Nanobody binding to a Caballeronia chagasin family peptidase inhibitor

The starting design is a 121-residue nanobody modelled against a chagasin family peptidase inhibitor (I42) from Caballeronia. The target sequence may represent one domain of that protein. All structures and outcomes here come from computation, and none has been measured in an experiment.

Target: MRSTFLLACVPLALLACSTQSNPTMNAIRTITEADRGAVVEMRTGERLAVCLNENPSTGFRWALDGEARLFDIEDNRYTAASANLGSGGQTCWFLRAKGVGQEAIAFKLWRHWEGDKSIAKRFEFTASVAPSN

Starting design: QVQLVESGGGSVQAGGSLRLSCAASGVTDRIEGMGWFRQAPGKQREFVAAIIALGGSTYYADSVKGRFTITRDNAKNTMYLQMDSLKPEDTAVYYCNAYVQLPNGRFRNYWGQGTQVTVSS

Modelled complex:
Amino acid sequence: MRSTFLLACVPLALLACSTQSNPTMNAIRTITEADRGAVVEMRTGERLAVCLNENPSTGFRWALDGEARLFDIEDNRYTAASANLGSGGQTCWFLRAKGVGQEAIAFKLWRHWEGDKSIAKRFEFTASVAPSN
Amino acid sequence: QVQLVESGGGSVQAGGSLRLSCAASGVTDRIEGMGWFRQAPGKQREFVAAIIALGGSTYYADSVKGRFTITRDNAKNTMYLQMDSLKPEDTAVYYCNAYVQLPNGRFRNYWGQGTQVTVSS
Repeated sequence: MRSTFLLACVPLALLACSTQSNPTMNAIRTITEADRGAVVEMRTGERLAVCLNENPSTGFRWALDGEARLFDIEDNRYTAASANLGSGGQTCWFLRAKGVGQEAIAFKLWRHWEGDKSIAKRFEFTASVAPSN
Repeated sequence: QVQLVESGGGSVQAGGSLRLSCAASGVTDRIEGMGWFRQAPGKQREFVAAIIALGGSTYYADSVKGRFTITRDNAKNTMYLQMDSLKPEDTAVYYCNAYVQLPNGRFRNYWGQGTQVTVSS
């Protein structure tokens, strides 16, 4: 009984576990520019990534425009599209729903030192958040 | 809490030079950019120069382009404004600014208390 499972049971189970070690890639729903104006249905406690294209070397950065009252903003990360400086990339906003309701979540692409007149692009979606089960 | 302290202001004759410094302390978050603004008596605060953290690109108001240079020493969290060929119209209180991303992802502006620059004819 012991010798029969020594090779087959232990190695395969460990390999399967290690291949699924990145739950963030598999679990988080991602909103992109293609989802402009969408209604996103979610429950409290659920996470959402909002990923938008930008080139920070131009001074333009995406920022939240207004409130995200129903959400905690957990992180904002930029990933360059290449190693070349100034090539642009994608910024992702990681949100967790904390409140029940419906809310428009809006972003602006601007140079903050030039103020609202510098807004080059806008992005928004509507979150519809229900209680968690 | 970010705190900004300006130094290097003073009085100089037209055509002269000054170098302003802005030391940032209490930085527990990511500084996305730093800059200088100025306010002359009876006028609105206006943009002078900015430097962004990613890539280090710089931006200048048209009125100072070619005369002022903004630089940053990341190791010291200190920003500098070299002001050359100064004119009487550069007379103002100069304010350091930092645009900081907080742990919750939101952005916030922090301001120094200002340093006086006076350029006499």

Residues are numbered sequentially along each chain, without an antibody numbering scheme. The nanobody surrounds target W113 with framework residues F37 and F47 and CDR2 residues A50, I52 and Y59. Also in CDR2, L54 lies against target P56 and Y78, while Y59 hydrogen-bonds to the backbone of target S57, T58 and G59. In CDR1, E32 forms a salt bridge with target R61. In CDR3, Y99 meets target H112, Q101 hydrogen-bonds to target N76, and F107 covers target A63 and W93. Each variant is made from the current lead, initially this design, and compared with it.

1. G105I adds a branched hydrocarbon side chain in CDR3, where the glycine only grazes target I73 and W93. The variant is a poorer predicted binder and is dropped. Isoleucine does make fuller contact with both residues, so the contacts do not explain the loss.

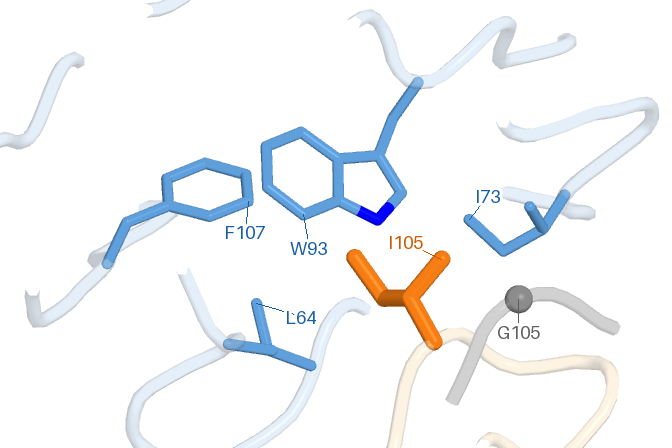
G105I near target L64, I73 and W93, with the old side chain gray, the new one orange and the target's residues blue. Dashes in these pictures mark polar contacts in a single prediction; the text goes by what most predictions agree on, which may be fewer bonds.

2. G105F puts an aromatic ring in place of the same glycine, at the edge of target I73 and W93. This substitution is predicted to improve binding, and the variant becomes the current lead. The ring lies along the target strand from I73 through E74 and D75 to N76. Its flat shape may suit that surface better than isoleucine does.

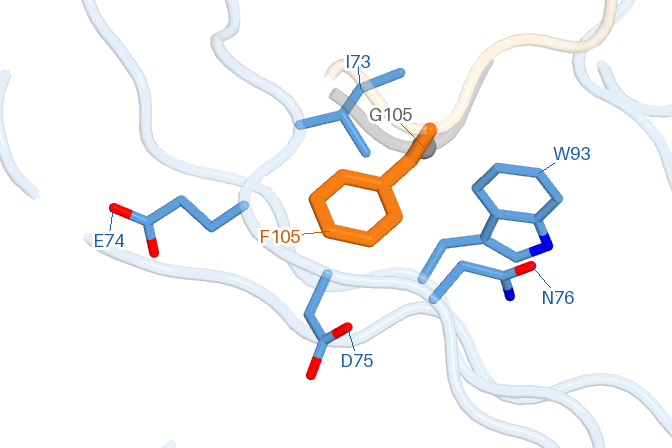
G105F with target I73, E74, D75, N76 and W93.

3. I52K and F105H come together, replacing the CDR2 isoleucine against target W113 and the ring along target I73 to N76. Predicted binding is greatly reduced, and the lead stands. The model no longer places the nanobody reliably, so no new contacts can be described. A charge in the hydrophobic cluster around target W113 could be costly, but its effect cannot be separated from that of the histidine.

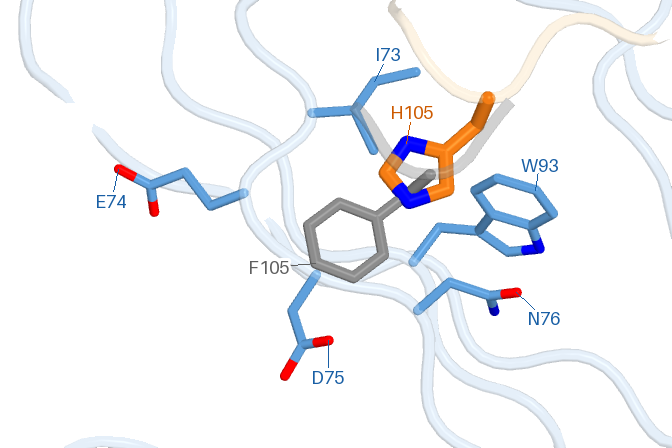
F105H with target I73, E74, D75, N76 and W93.

4. Q101H and F107E alter two CDR3 residues, the glutamine that hydrogen-bonds to target N76 and the phenylalanine over target A63 and W93. The predicted effect is strongly negative, and neither is kept. The binding arrangement becomes uncertain. Glutamate is a poor chemical match for that nonpolar patch, and histidine may not reproduce the glutamine's bond, so either could be responsible.

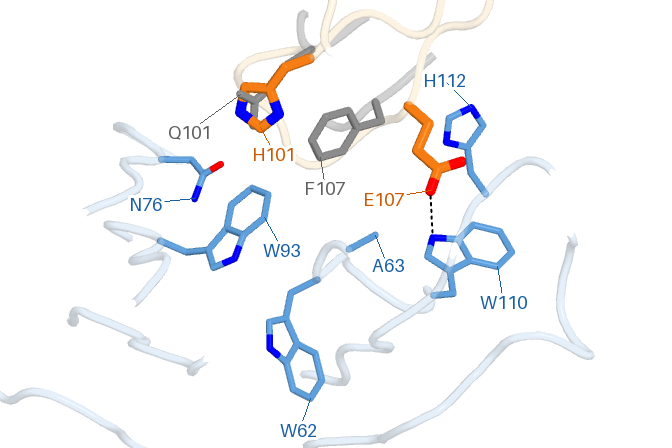
F107E and Q101H among target W62, A63, N76, W93, W110 and H112.

5. E32R reverses the charge of the CDR1 residue paired with target R61. It is expected to reduce affinity sharply and is set aside. No dependable model of the complex emerges. The likely cause is that an attractive salt bridge gives way to repulsion between two arginines.

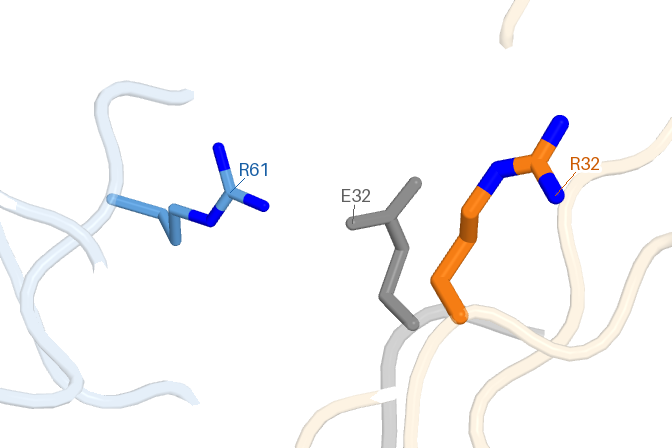
E32R beside target R61.

6. N109H replaces a CDR3 asparagine that makes only glancing contact with target H112. Predicted binding is reduced, and the asparagine stays. The new ring rests against target H112, but the added contact brings no benefit, and the model offers no clear reason for the decline.

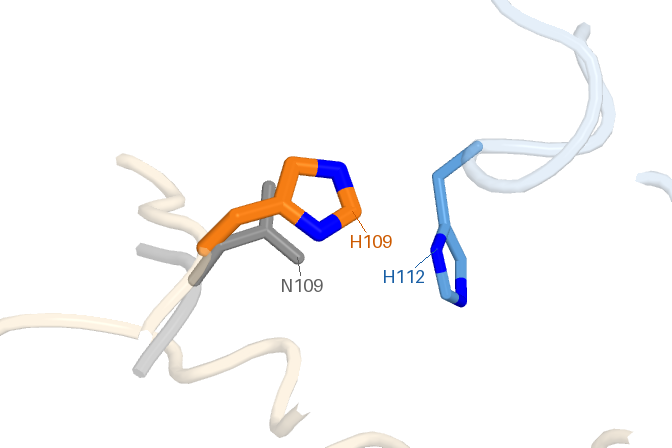
N109H beside target H112.

7. Y59D is combined with F105I. The tyrosine bonds to the backbone of target S57, T58 and G59 and leans on target R111 and W113, while the phenylalanine follows target I73 to N76. This variant is a far poorer predicted binder and goes no further. Its position on the target is unresolved. Aspartate probably lacks the reach and surface to replace tyrosine, although isoleucine at 105 was already unfavorable in variant 1 and may contribute.

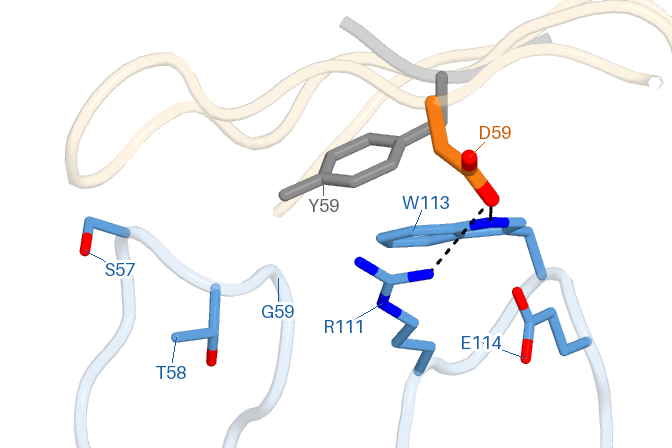
Y59D with target S57, T58, G59, R111, W113 and E114.

8. G55V gives a side chain to a CDR2 position that has no consistent contact with the target. The substitution is expected to enhance affinity and joins G105F in the current lead. Valine settles against target P56, which binder L54 also touches. Covering more of this nonpolar proline ring plausibly outweighs the loss of the hydrogen bond from binder Y59 to the target T58 backbone.

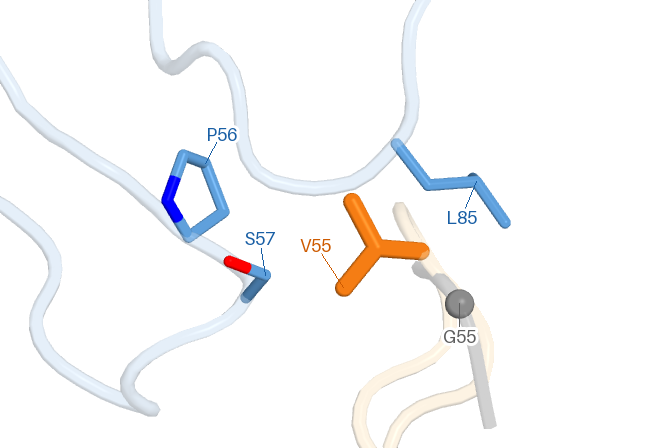
G55V near target P56, S57 and L85.

9. F105S exchanges the ring, now lying on target I73, E74 and D75, for a small polar side chain. Predicted binding is essentially unchanged, and the lead keeps phenylalanine. Serine contacts target I73 and W93. Binder N104 gains a hydrogen bond to the target I73 backbone, while binder R106 loses one to the target G66 backbone. The ring is therefore dispensable in this design, perhaps because the loop can adjust around a small residue.

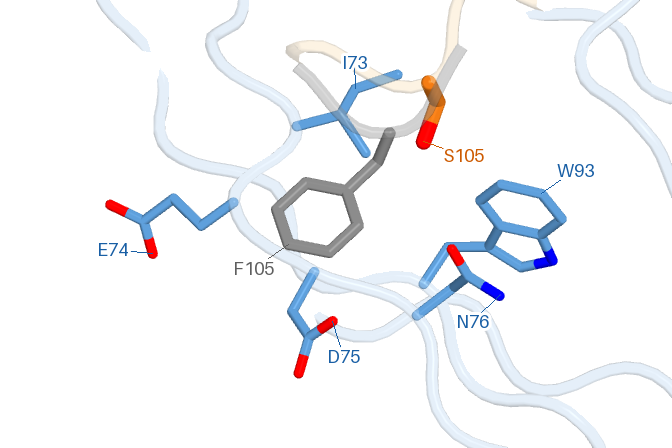
F105S with target I73, E74, D75, N76 and W93.

10. S57N in CDR2 is paired with N109D in CDR3. In the current lead, the serine only brushes target P56 and S57, and the asparagine skims target H112. The pair is predicted to impair binding severely and is not adopted. Binder N57 lies against target S57 and bonds to its backbone, while binder D109 remains in marginal contact with target H112. These contacts do not account for the drop, and neither substitution can be singled out.

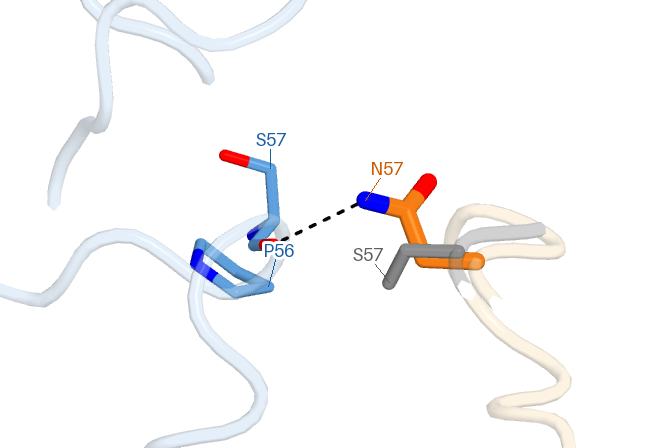
Binder S57N beside target P56 and S57.

11. F105W enlarges the ring that lies along target I73, E74 and D75. The predicted effect is large and negative, so phenylalanine remains. Tryptophan extends the contact to target N76 and hydrogen-bonds to the target I73 backbone. However, binder Q101 loses its bond to target N76, and binder F107 loses contact with target W93. The bulkier ring seems to make its contacts at the expense of its CDR3 neighbors.

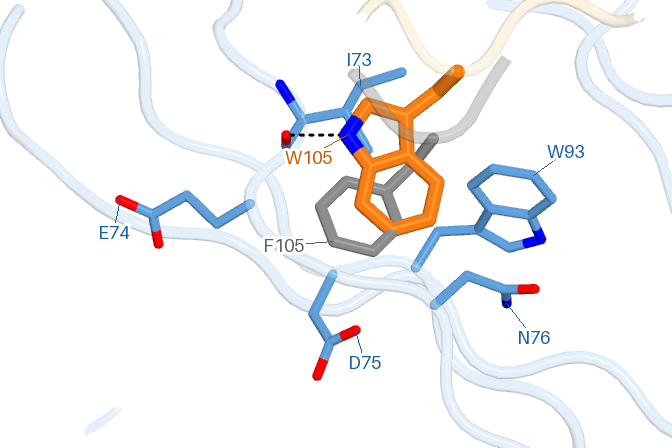
F105W with target I73, E74, D75, N76 and W93.

12. Y99R substitutes arginine for the CDR3 tyrosine against target H112. Predicted binding is much reduced, and the lead is retained. Arginine still touches target H112, and binder S57 gains contact with target S57, so no lost contact explains the result. A flexible, charged side chain may simply be a poorer partner for the histidine than an aromatic ring.

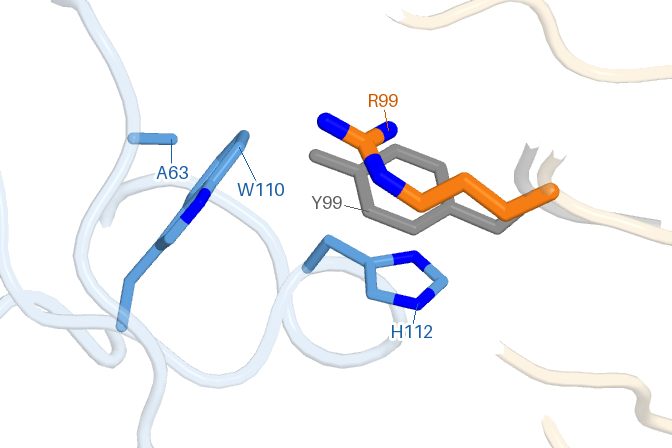
Y99R near target A63, W110 and H112.

13. L54I changes the branching of the CDR2 residue against target P56 and Y78. The variant is about as good a predicted binder as the current lead and does not replace it. Isoleucine keeps both contacts. Elsewhere, binder E32 and S57 make closer contact with target R61 and S57 respectively, and binder Y59 regains its bond to target T58, while binder F107 slips off target A63. The site appears to accept either aliphatic shape.

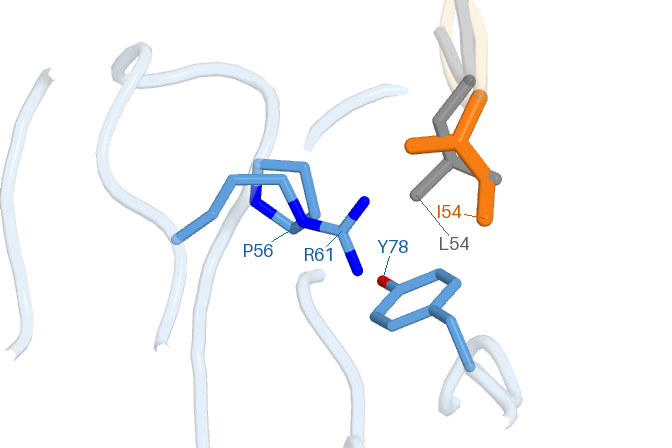
L54I with target P56, R61 and Y78.

14. I52T and N104T introduce threonine at the CDR2 position against target W113 and at a CDR3 position in faint contact with target I73. The variant is a better predicted binder, and both substitutions enter the current lead. Each threonine keeps much the same contact as its predecessor. Binder R106 now lies against target E67 and hydrogen-bonds to its backbone. A small shift in CDR3 may underlie the gain, but neither substitution was tested alone.

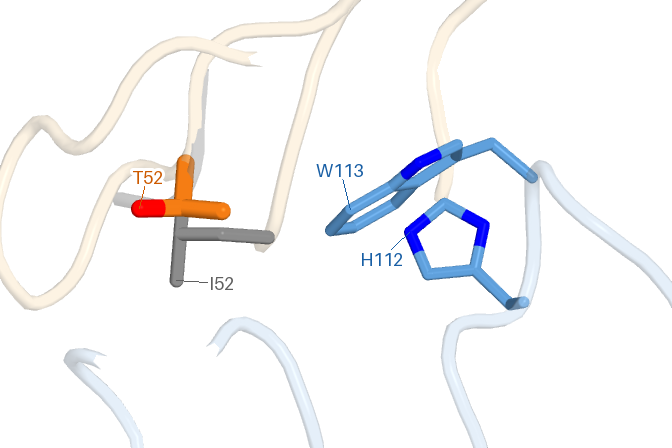
I52T near target H112 and W113.

15. Y59K replaces the tyrosine that bonds to the backbone of target S57 and G59 and lies against target T58, G59, R111 and W113. It is predicted to impair binding greatly and is discarded. Lysine keeps only the contact with target W113 and brings its positive charge close to target R111. Binder S57 gains contact and a backbone hydrogen bond with target S57, which evidently does not compensate. Repulsion may add to the loss of the tyrosine's ring and hydroxyl, both also absent in variant 7.

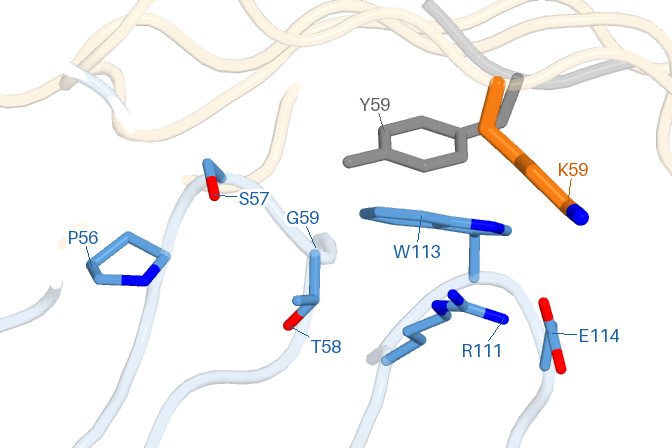
Y59K with target P56, S57, T58, G59, R111, W113 and E114.

The best design overall is variant 14, which carries I52T, G55V, N104T and G105F. It is a far better predicted binder than the starting design, and its interface is modelled with confidence.

Final design: QVQLVESGGGSVQAGGSLRLSCAASGVTDRIEGMGWFRQAPGKQREFVAAITALVGSTYYADSVKGRFTITRDNAKNTMYLQMDSLKPEDTAVYYCNAYVQLPTFRFRNYWGQGTQVTVSS

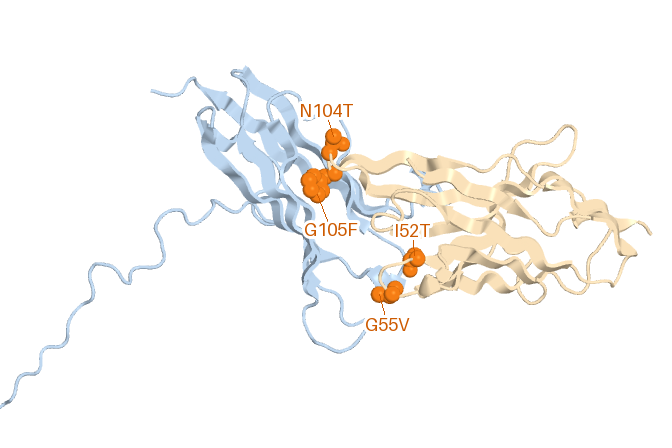
The final complex, with the target pale blue, the binder pale orange and the side chains that differ from the start shown as orange spheres.

The predictions favor a binder that encloses target W113 with uncharged, largely hydrophobic side chains. Binder F37, F47 and A50 contribute throughout, though none was varied, and threonine fits at 52, at least alongside N104T. Single substitutions argue most strongly for keeping an acidic residue at binder position 32 opposite target R61, tyrosine at 59 between the target's S57 to G59 backbone and R111, and tyrosine at 99 against target H112. Target P56 favors aliphatic cover, with leucine or isoleucine at binder position 54 and valine at 55.

In CDR3, the favored arrangement keeps Q101 bonded to target N76, F107 over target A63 and W93, and R106 bonded to the backbone of target G66 and E67, although none of these was changed alone. Binder position 105 accepts phenylalanine or serine, whereas isoleucine and tryptophan are disfavored. The predictions also advise against positive charge at binder positions 32, 59 and 99, and against replacing N109 with histidine. Added contact helps only in some places, and it is a poor trade where it displaces interactions the neighboring residues already make.